How does a nanobody grip a surface that mixes exposed carboxylates with aromatic and aliphatic side chains? Charged groups need partners to repay the water they lose, while nonpolar groups need a close fit. That is the problem posed by this DUF2185 domain-containing protein from Burkholderiaceae.

Target: MRGWSFKDPMNTAVIANRKIIFEHAWISYVSHDSDDGAWQFHSNQPEPIAESDAVVVSLKKIVDLDSTVLYLSDLPMGWHAWRDFPDAPWQKAEMR

Starting nanobody: DVQLVESGGGLVQPGGSLRLSCAYSGSNFYPTYADWYRQAPGKERELVAGIRIRLFASADSTNYADSVKGRFTISRDSAKNTVYLQMNSLKPEDTAVYYCNAEVVRGSGVYNYWGQGTQVTVSS

Folding the sequences together gives this model.
């Protein structure tokens, strides 16, 4: 089993799109927000993201669902990452 | 694709108020920011107000041009895909076409999508 590479503890509360948790949607977008230090995980969907799409889960739950998230463990606050298909390498940039 | 539609412009007297709306829709939509810009005749388009779009948005980050601080308020409706610009204490120098813009990450880069604009005229 890969070691835990996040500085955040496994039980850190994170925000995720419910489709990732309940509908097996793949993770296409991740932010590490400077506003409050929070992590958010989103999937590609045809409609704009709404508050009703949000759930709070543990960071461990996300990593268990998709271990490619471990490649983002060093993503600084104020940065985000995205990709065009499942398991593609992450593209990363600082948010403005 | 991402589409933005502005509404709420019009003619108003100095000291009056208007509320602009920008409805956005589309697929593959990861908006990180929505902005209002304006362009007066013979001038460059300028940023008026911006808001960072996040889930649990009671802590939205906003920014304003100095010329509108205290008079204009940007906000969004978390139940709708709409960004607002509340414009109070309007002055003739606020006369411009107002554009909304969404900054979206996708594929290899960062993309900006623009609405068609709505005219605001402040005149006696």
């Amino acid at each position: 089993m890969r070691g835990w590479s996040f500085k955040d503890p496994m039980n850190t509360a994170v925000i995720a799109n419910r489709k990732i948790i309940f509908e097996h949607a793949w993770i296409s977008y991740v932010s590490h927000d400077s506003d409050d230090g929070a992590w958010q995980f989103h999937s590609n969907q045809p409609e704009p993201i709404a508050e009703s799409d949000a759930v709070v889960v543990s960071l461990k739950k996300i990593v268990d669902l998709d271990s490619t998230v471990l490649y983002l463990s060093d993503l600084p606050m104020g940065w985000h990452a995205w990709r065009d298909f499942p398991d593609a390498p992450w593209q990363k940039a600082e948010m403005r | 694709d991402v589409q933005l539609v502005e509404s709420g412009g019009g003619l108003v007297q100095p000291g009056g108020s208007l509320r602009l709306s920008c409805a956005y829709s589309g697929s593959n939509f990861y908006p990180t920011y929505a902005d209002w810009y304006r362009q007066a005749p013979g001038k460059e388009r300028e940023l008026v107000a911006g808001i960072r779009i996040r889930l649990f948005a009671s802590a939205d980050s906003t920014n304003y041009a100095d010329s509108v601080k205290g008079r204009f308020t940007i906000s969004r409706d978390s139940a709708k895909n709409t960004v607002y610009l509340q414009m109070n204490s309007l002055k003739p120098e606020d006369t411009a076409v107002y554009y909304c813009n969404a900054e979206v990450v996708r594929g290899s880069g960062v993309y900006n999508y623009w609405g068609q604009g709505t005219q605001v005229t402040v005149s006696s």

Every structure and effect on binding here comes from a computer prediction, not a measurement. Numbering is sequential along each chain, with no antibody scheme, and residues are the binder's unless marked as the target's. Each variant is compared with the parent, the best design so far.

Asn28 in CDR1 hydrogen-bonds to target Asn44, while Arg52 in CDR2 pairs with target Asp33 and Asp35 and touches target Met95. Is Asn28 to Arg with Arg52 to Leu a neutral change?

Result: No, it is predicted to be detrimental, and no reliable bound structure emerges. Leucine cannot form salt bridges, but either replacement could be responsible.

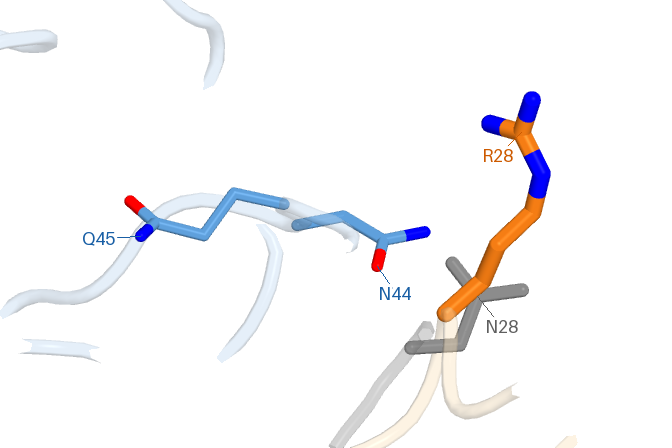
Asn28 to Arg near target Asn44 and Gln45, with the old side chain gray, the new one orange and target residues blue. These views use one predicted model apiece and draw its polar contacts as dashes; some don't hold up in repeat predictions, and the text doesn't count them.

Gly109 in CDR3 grazes target Trp82. Is Gly109 to Ala a help, a hindrance or neither?

Result: A predicted hindrance, leaving the binder's placement uncertain. The loop may need a backbone shape that glycine adopts more easily.

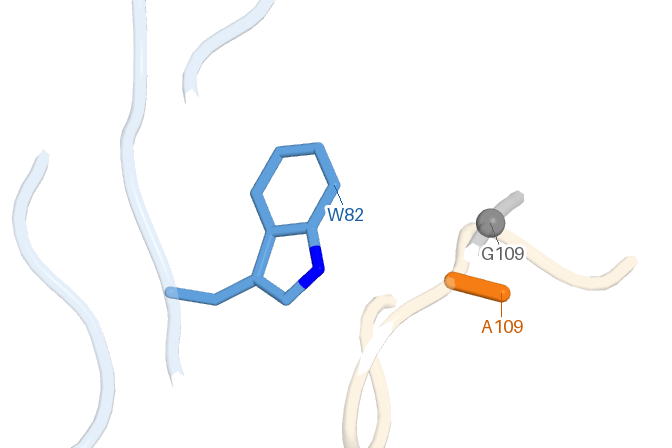
Gly109 to Ala beside target Trp82.

Arg54 in CDR2 forms salt bridges with target Asp33 and Asp36 and rests against target Asp35, while Val110 in CDR3 has no lasting contact. Does Arg54 to Lys with Val110 to Glu outperform the parent?

Result: Yes, in the model, and both are carried forward. Lys54 pairs with all three aspartates and Glu110 hydrogen-bonds to target His80, although Arg52 and Ser61 lose their bonds to target Asp35. Lysine's compact charge may suit the acidic cluster, but the credit cannot be divided.

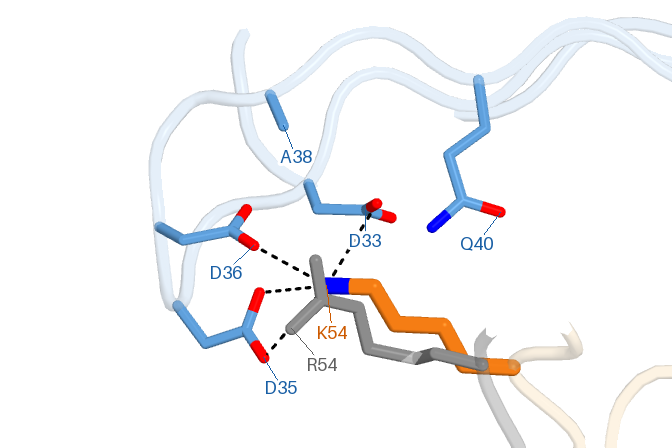
Arg54 to Lys among target Asp33, Asp35, Asp36 and Gln40.

Thr32 in CDR1 lies against target Tyr29 and His80. Would the binder do better or worse after Thr32 to Ile?

Result: Worse, by prediction. Isoleucine touches the same residues, while Arg52 loses target Met95 and framework Ala79 loses target Ala50. The extra bulk may nudge the binder out of position.

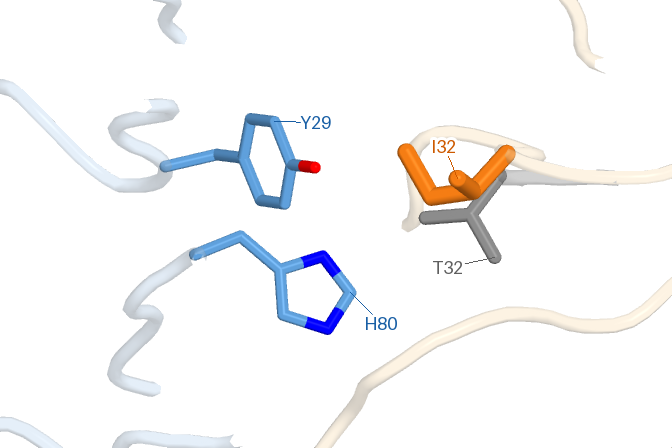
Thr32 to Ile against target Tyr29 and His80.

Tyr33 in CDR1 packs against target Arg96 and hydrogen-bonds to its backbone, and Glu110 bonds to target His80. Would Tyr33 to Ser with Glu110 to Ser make binding worse or better?

Result: Far worse, the model suggests, with no dependable binding arrangement. Serine is probably too short for either job, though the two losses cannot be separated.

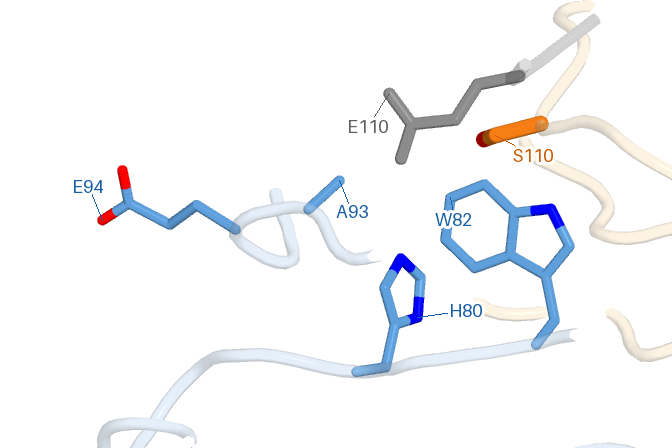
Glu110 to Ser near target His80 and Trp82.

Tyr30 in CDR1 sits against target Tyr29 and His42. How does Tyr30 to Phe rate: helpful, harmful or neutral?

Result: Helpful in the prediction, so this becomes the parent. Phe30 keeps both contacts and adds target Ile49. Elsewhere, Ile53 also reaches that isoleucine and Arg52 hydrogen-bonds to target Tyr29, while Glu110 loses its bond. Without the hydroxyl, the ring probably settles more easily into this largely nonpolar patch.

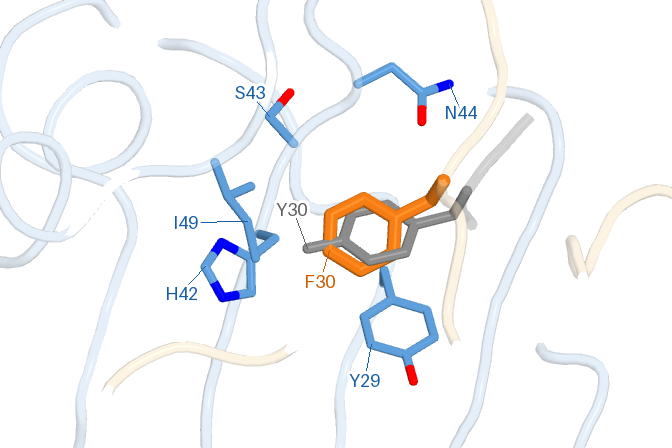
Tyr30 to Phe among target Tyr29, His42 and Ile49.

Arg52 now bonds to target Tyr29 and Asp33, and Val105 in CDR3 packs against target Tyr29 and Trp82. Is Arg52 to Ile with Val105 to Asp neutral for binding?

Result: No, it is predicted to be highly detrimental, and the complex cannot be modelled with confidence. Removing a salt bridge and putting a carboxylate against aromatic rings could each be costly.

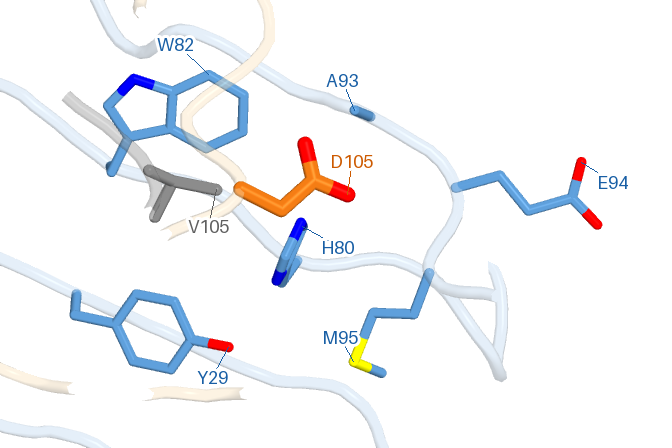
Val105 to Asp near target Tyr29 and Trp82, with the variant laid onto the parent's pose.

Thr32 touches target Tyr29 and His80, while the backbone of Gly107 in CDR3 hydrogen-bonds to target Trp82 and Asp84. What is the verdict on Thr32 to Tyr with Gly107 to Ser?

Result: A large hindrance to computed binding. Tyr32 retains only target His80, and Ser107 merely rests on target Asp84 without the backbone bonds. Either larger side chain might disturb the fit.

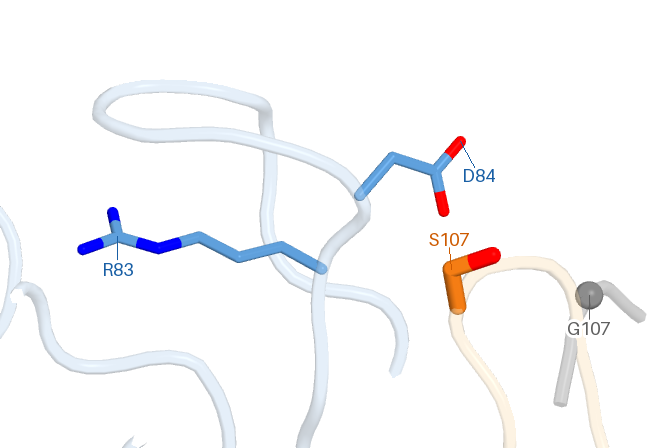
Gly107 to Ser near target Arg83 and Asp84, with the parent laid onto the variant's pose.

Ala57 in CDR2 only brushes target Asp35. Does Ala57 to Thr outperform the parent?

Result: No, it is predicted to underperform. Threonine grazes target Ile15, Gln40 and Glu51, and Phe56 gains contacts, but Phe30 and Ile53 lose target Ile49. The branched side chain may shift the loop unfavorably.

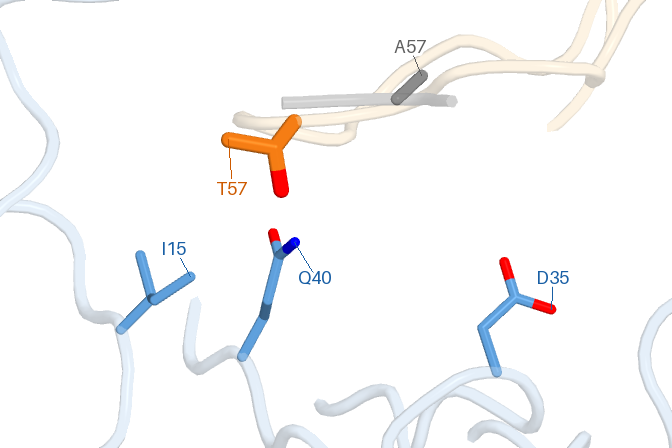
Ala57 to Thr near target Ile15, Asp35 and Gln40.

Gly109 still makes only glancing contact with target Trp82. Would binding be better or worse after Gly109 to Val?

Result: Much worse, according to the model. Valine also just skims the tryptophan, and contacts shift elsewhere, with Thr32 and Arg52 both losing target Tyr29. Together with the alanine variant, this suggests that the loop depends on glycine's flexibility or small size.

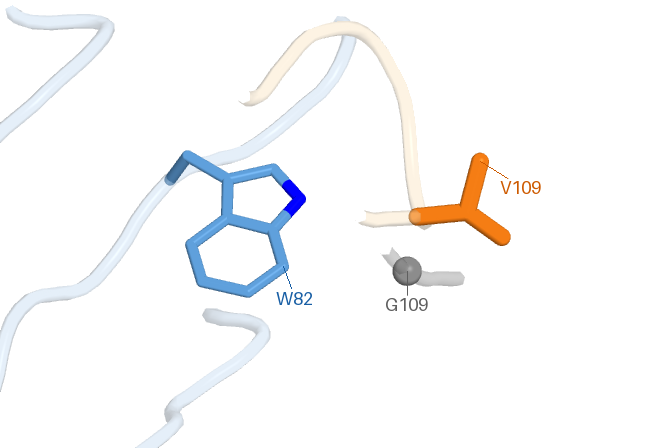
Gly109 to Val beside target Trp82.

Phe30 packs against target Tyr29, His42 and Ile49, and the binder's own Asp35 in CDR1 pairs with target Arg96. Would Phe30 to Leu with Asp35 to Trp weaken binding or strengthen it?

Result: Weaken it, the model predicts. Leu30 loses target His42, and Trp35 lies against the arginine with no charge to offer. Either the missing ring or the missing salt bridge could explain this.

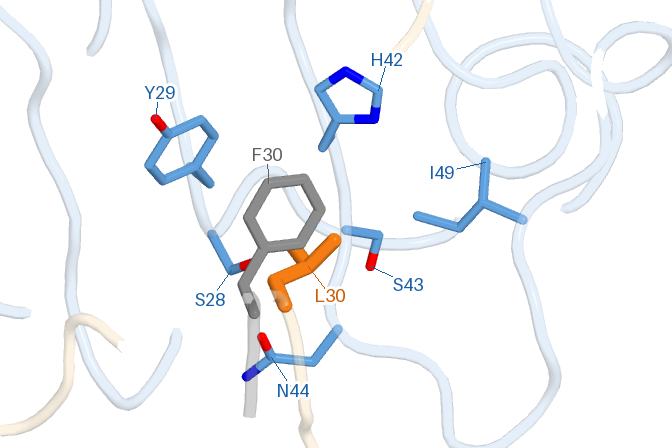
Phe30 to Leu among target Tyr29, His42 and Ile49.

Phe56 in CDR2 contacts target Ile15, Glu51 and Ala54. Does Phe56 to Leu help, hurt or make no difference?

Result: Predicted binding is about the same, and the parent stays. Leu56 gives up target Ile15, while neighboring Leu55 picks up target Ala16 and Asn17. Nonpolar bulk may matter more here than an aromatic ring.

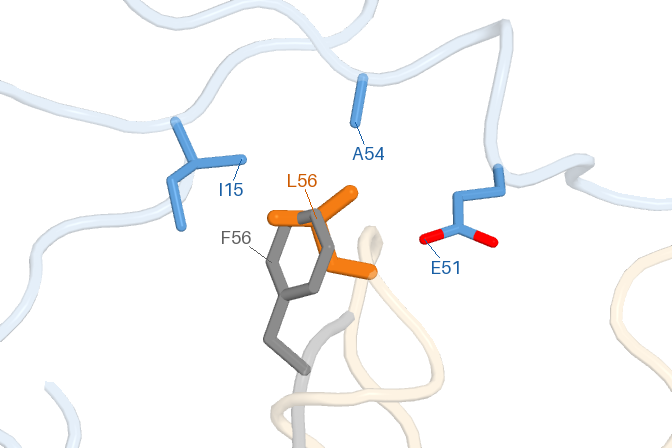
Phe56 to Leu near target Ile15, Glu51 and Ala54.

Arg52 hydrogen-bonds to target Tyr29 and pairs with target Asp33. Is Arg52 to Gly, on its own, a neutral change?

Result: No, it is computed to be detrimental. Glycine makes no lasting contact, and Lys54 loses its salt bridge to target Asp36. Arginine's charge and reach probably help align this parent with the acidic cluster, consistent with both earlier variants that removed it.

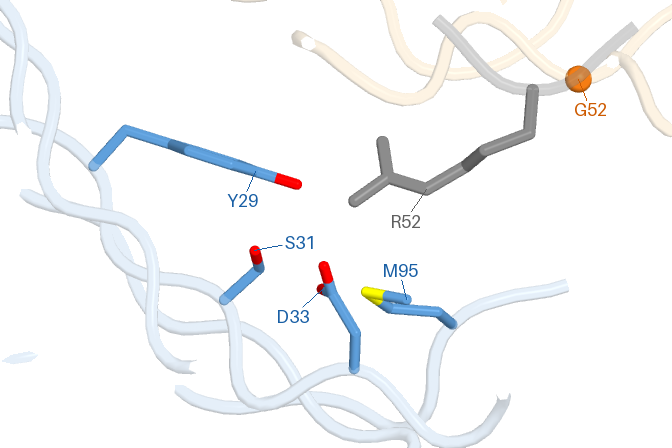
Arg52 to Gly near target Tyr29, Ser31, Asp33 and Met95.

Glu103 in CDR3 forms a salt bridge with target Arg96. Is Glu103 to Asp a help, a hindrance or neither?

Result: A predicted help, and it is carried forward. The salt bridge survives, Ser27 reaches target Pro46, and Asn28 gains packing against target Asn44 and a backbone bond to target Gln45. Thr32 loses its packing, and Arg52 its bond to target Tyr29. The shorter side chain may reseat the binder in a way that suits CDR1.

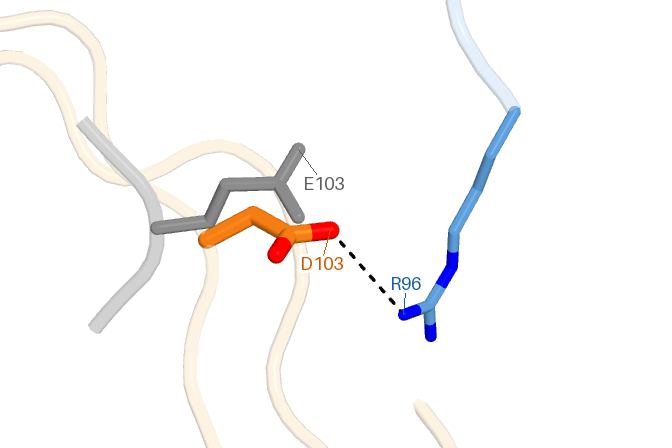
Glu103 to Asp beside target Arg96.

Arg106 in CDR3 has no persistent contact with the target. Does Arg106 to Thr outperform the parent?

Result: Yes, it is expected to, and it becomes the new parent. Threonine scarcely touches target Trp82, so its own contacts do not explain the gain. The effect may be indirect: the backbones of Gly107 and Leu55 gain bonds to target Asp84 and Gln40, respectively, although Arg52 loses its salt bridge.

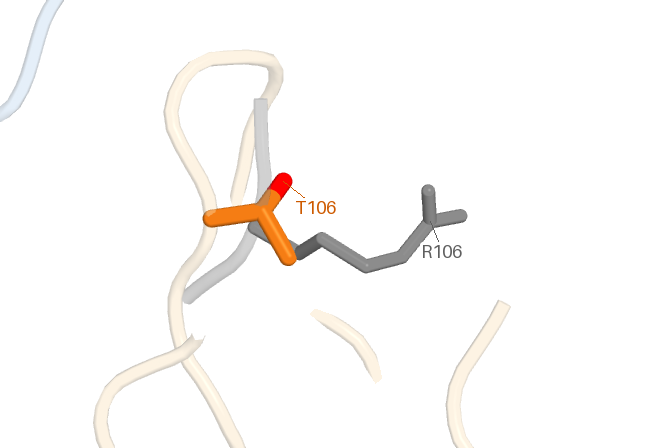
Arg106 to Thr, with no target residue close enough to be drawn.

Gly107 makes a backbone-to-backbone hydrogen bond with target Asp84. Would the binder fare better or worse after Gly107 to Tyr?

Result: Worse, as modelled. Tyrosine packs against the aspartate but loses the bond, as serine did. A side chain here probably hinders the close approach of the two backbones.

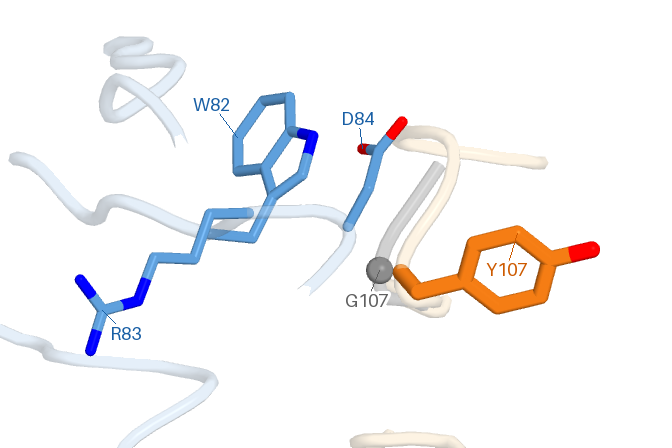
Gly107 to Tyr near target Trp82, Arg83 and Asp84.

In this parent, Glu110 again hydrogen-bonds to target His80, and it packs against target Trp82. Would Glu110 to His make binding worse or better?

Result: Worse, the prediction indicates. Histidine keeps both contacts and adds packing against target His80 and Met95, but Tyr33 loses its bond to target Arg96 and Leu55 loses target Ile49. A flexible carboxylate may fit here with less disruption than a ring.

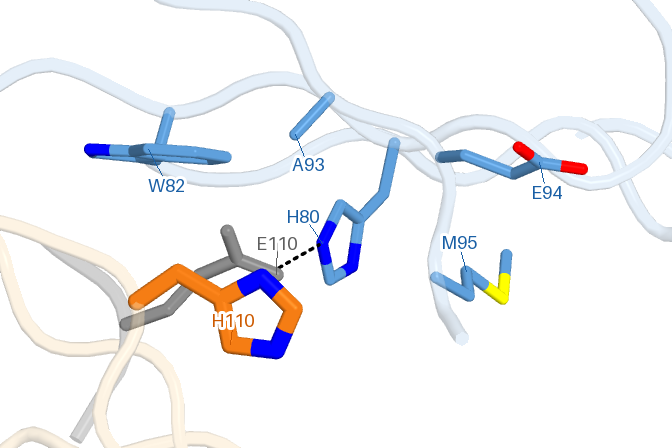
Glu110 to His among target His80, Trp82 and Met95.

The best design overall carries Tyr30 to Phe, Arg54 to Lys, Glu103 to Asp, Arg106 to Thr and Val110 to Glu. It is predicted to bind far better than the starting nanobody, with a confidently modelled interface.

Final nanobody: DVQLVESGGGLVQPGGSLRLSCAYSGSNFFPTYADWYRQAPGKERELVAGIRIKLFASADSTNYADSVKGRFTISRDSAKNTVYLQMNSLKPEDTAVYYCNADVVTGSGEYNYWGQGTQVTVSS

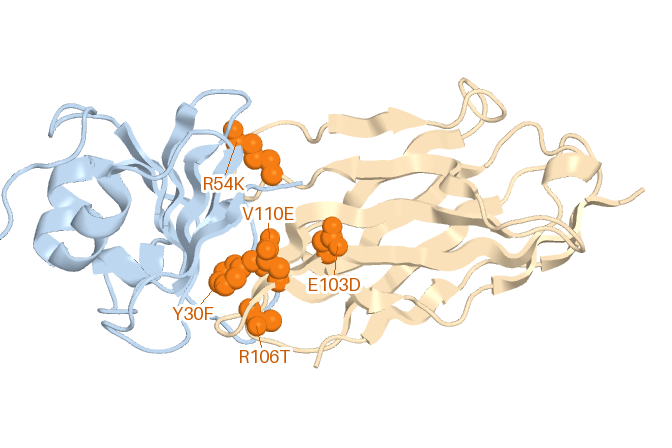
The final complex, with the target pale blue, the binder pale orange and side chains that differ from the start as orange spheres.

So what does this target want? The predictions favor matched charges at two sites: Lys54 for target Asp33, Asp35 and Asp36, and the binder's Asp35 and Asp103 for target Arg96, with Tyr33 alongside. They favor nonpolar side chains elsewhere, with Phe30 and Leu55 against target His42 and Ile49, Phe or Leu at neighboring position 56, and Val105 against target Tyr29 and Trp82. Hydrogen bonds from Asn28, Gly107 and Glu110 to target Gln45, Asp84 and His80 complete the interface, and Thr is preferred to Arg at 106.

The predictions argue against replacing Gly107 or Gly109, enlarging Thr32 or Ala57, and removing Arg52, although that arginine has no steady contact in the final model. Above all, they disfavor added bulk that gains local packing at the expense of contacts elsewhere.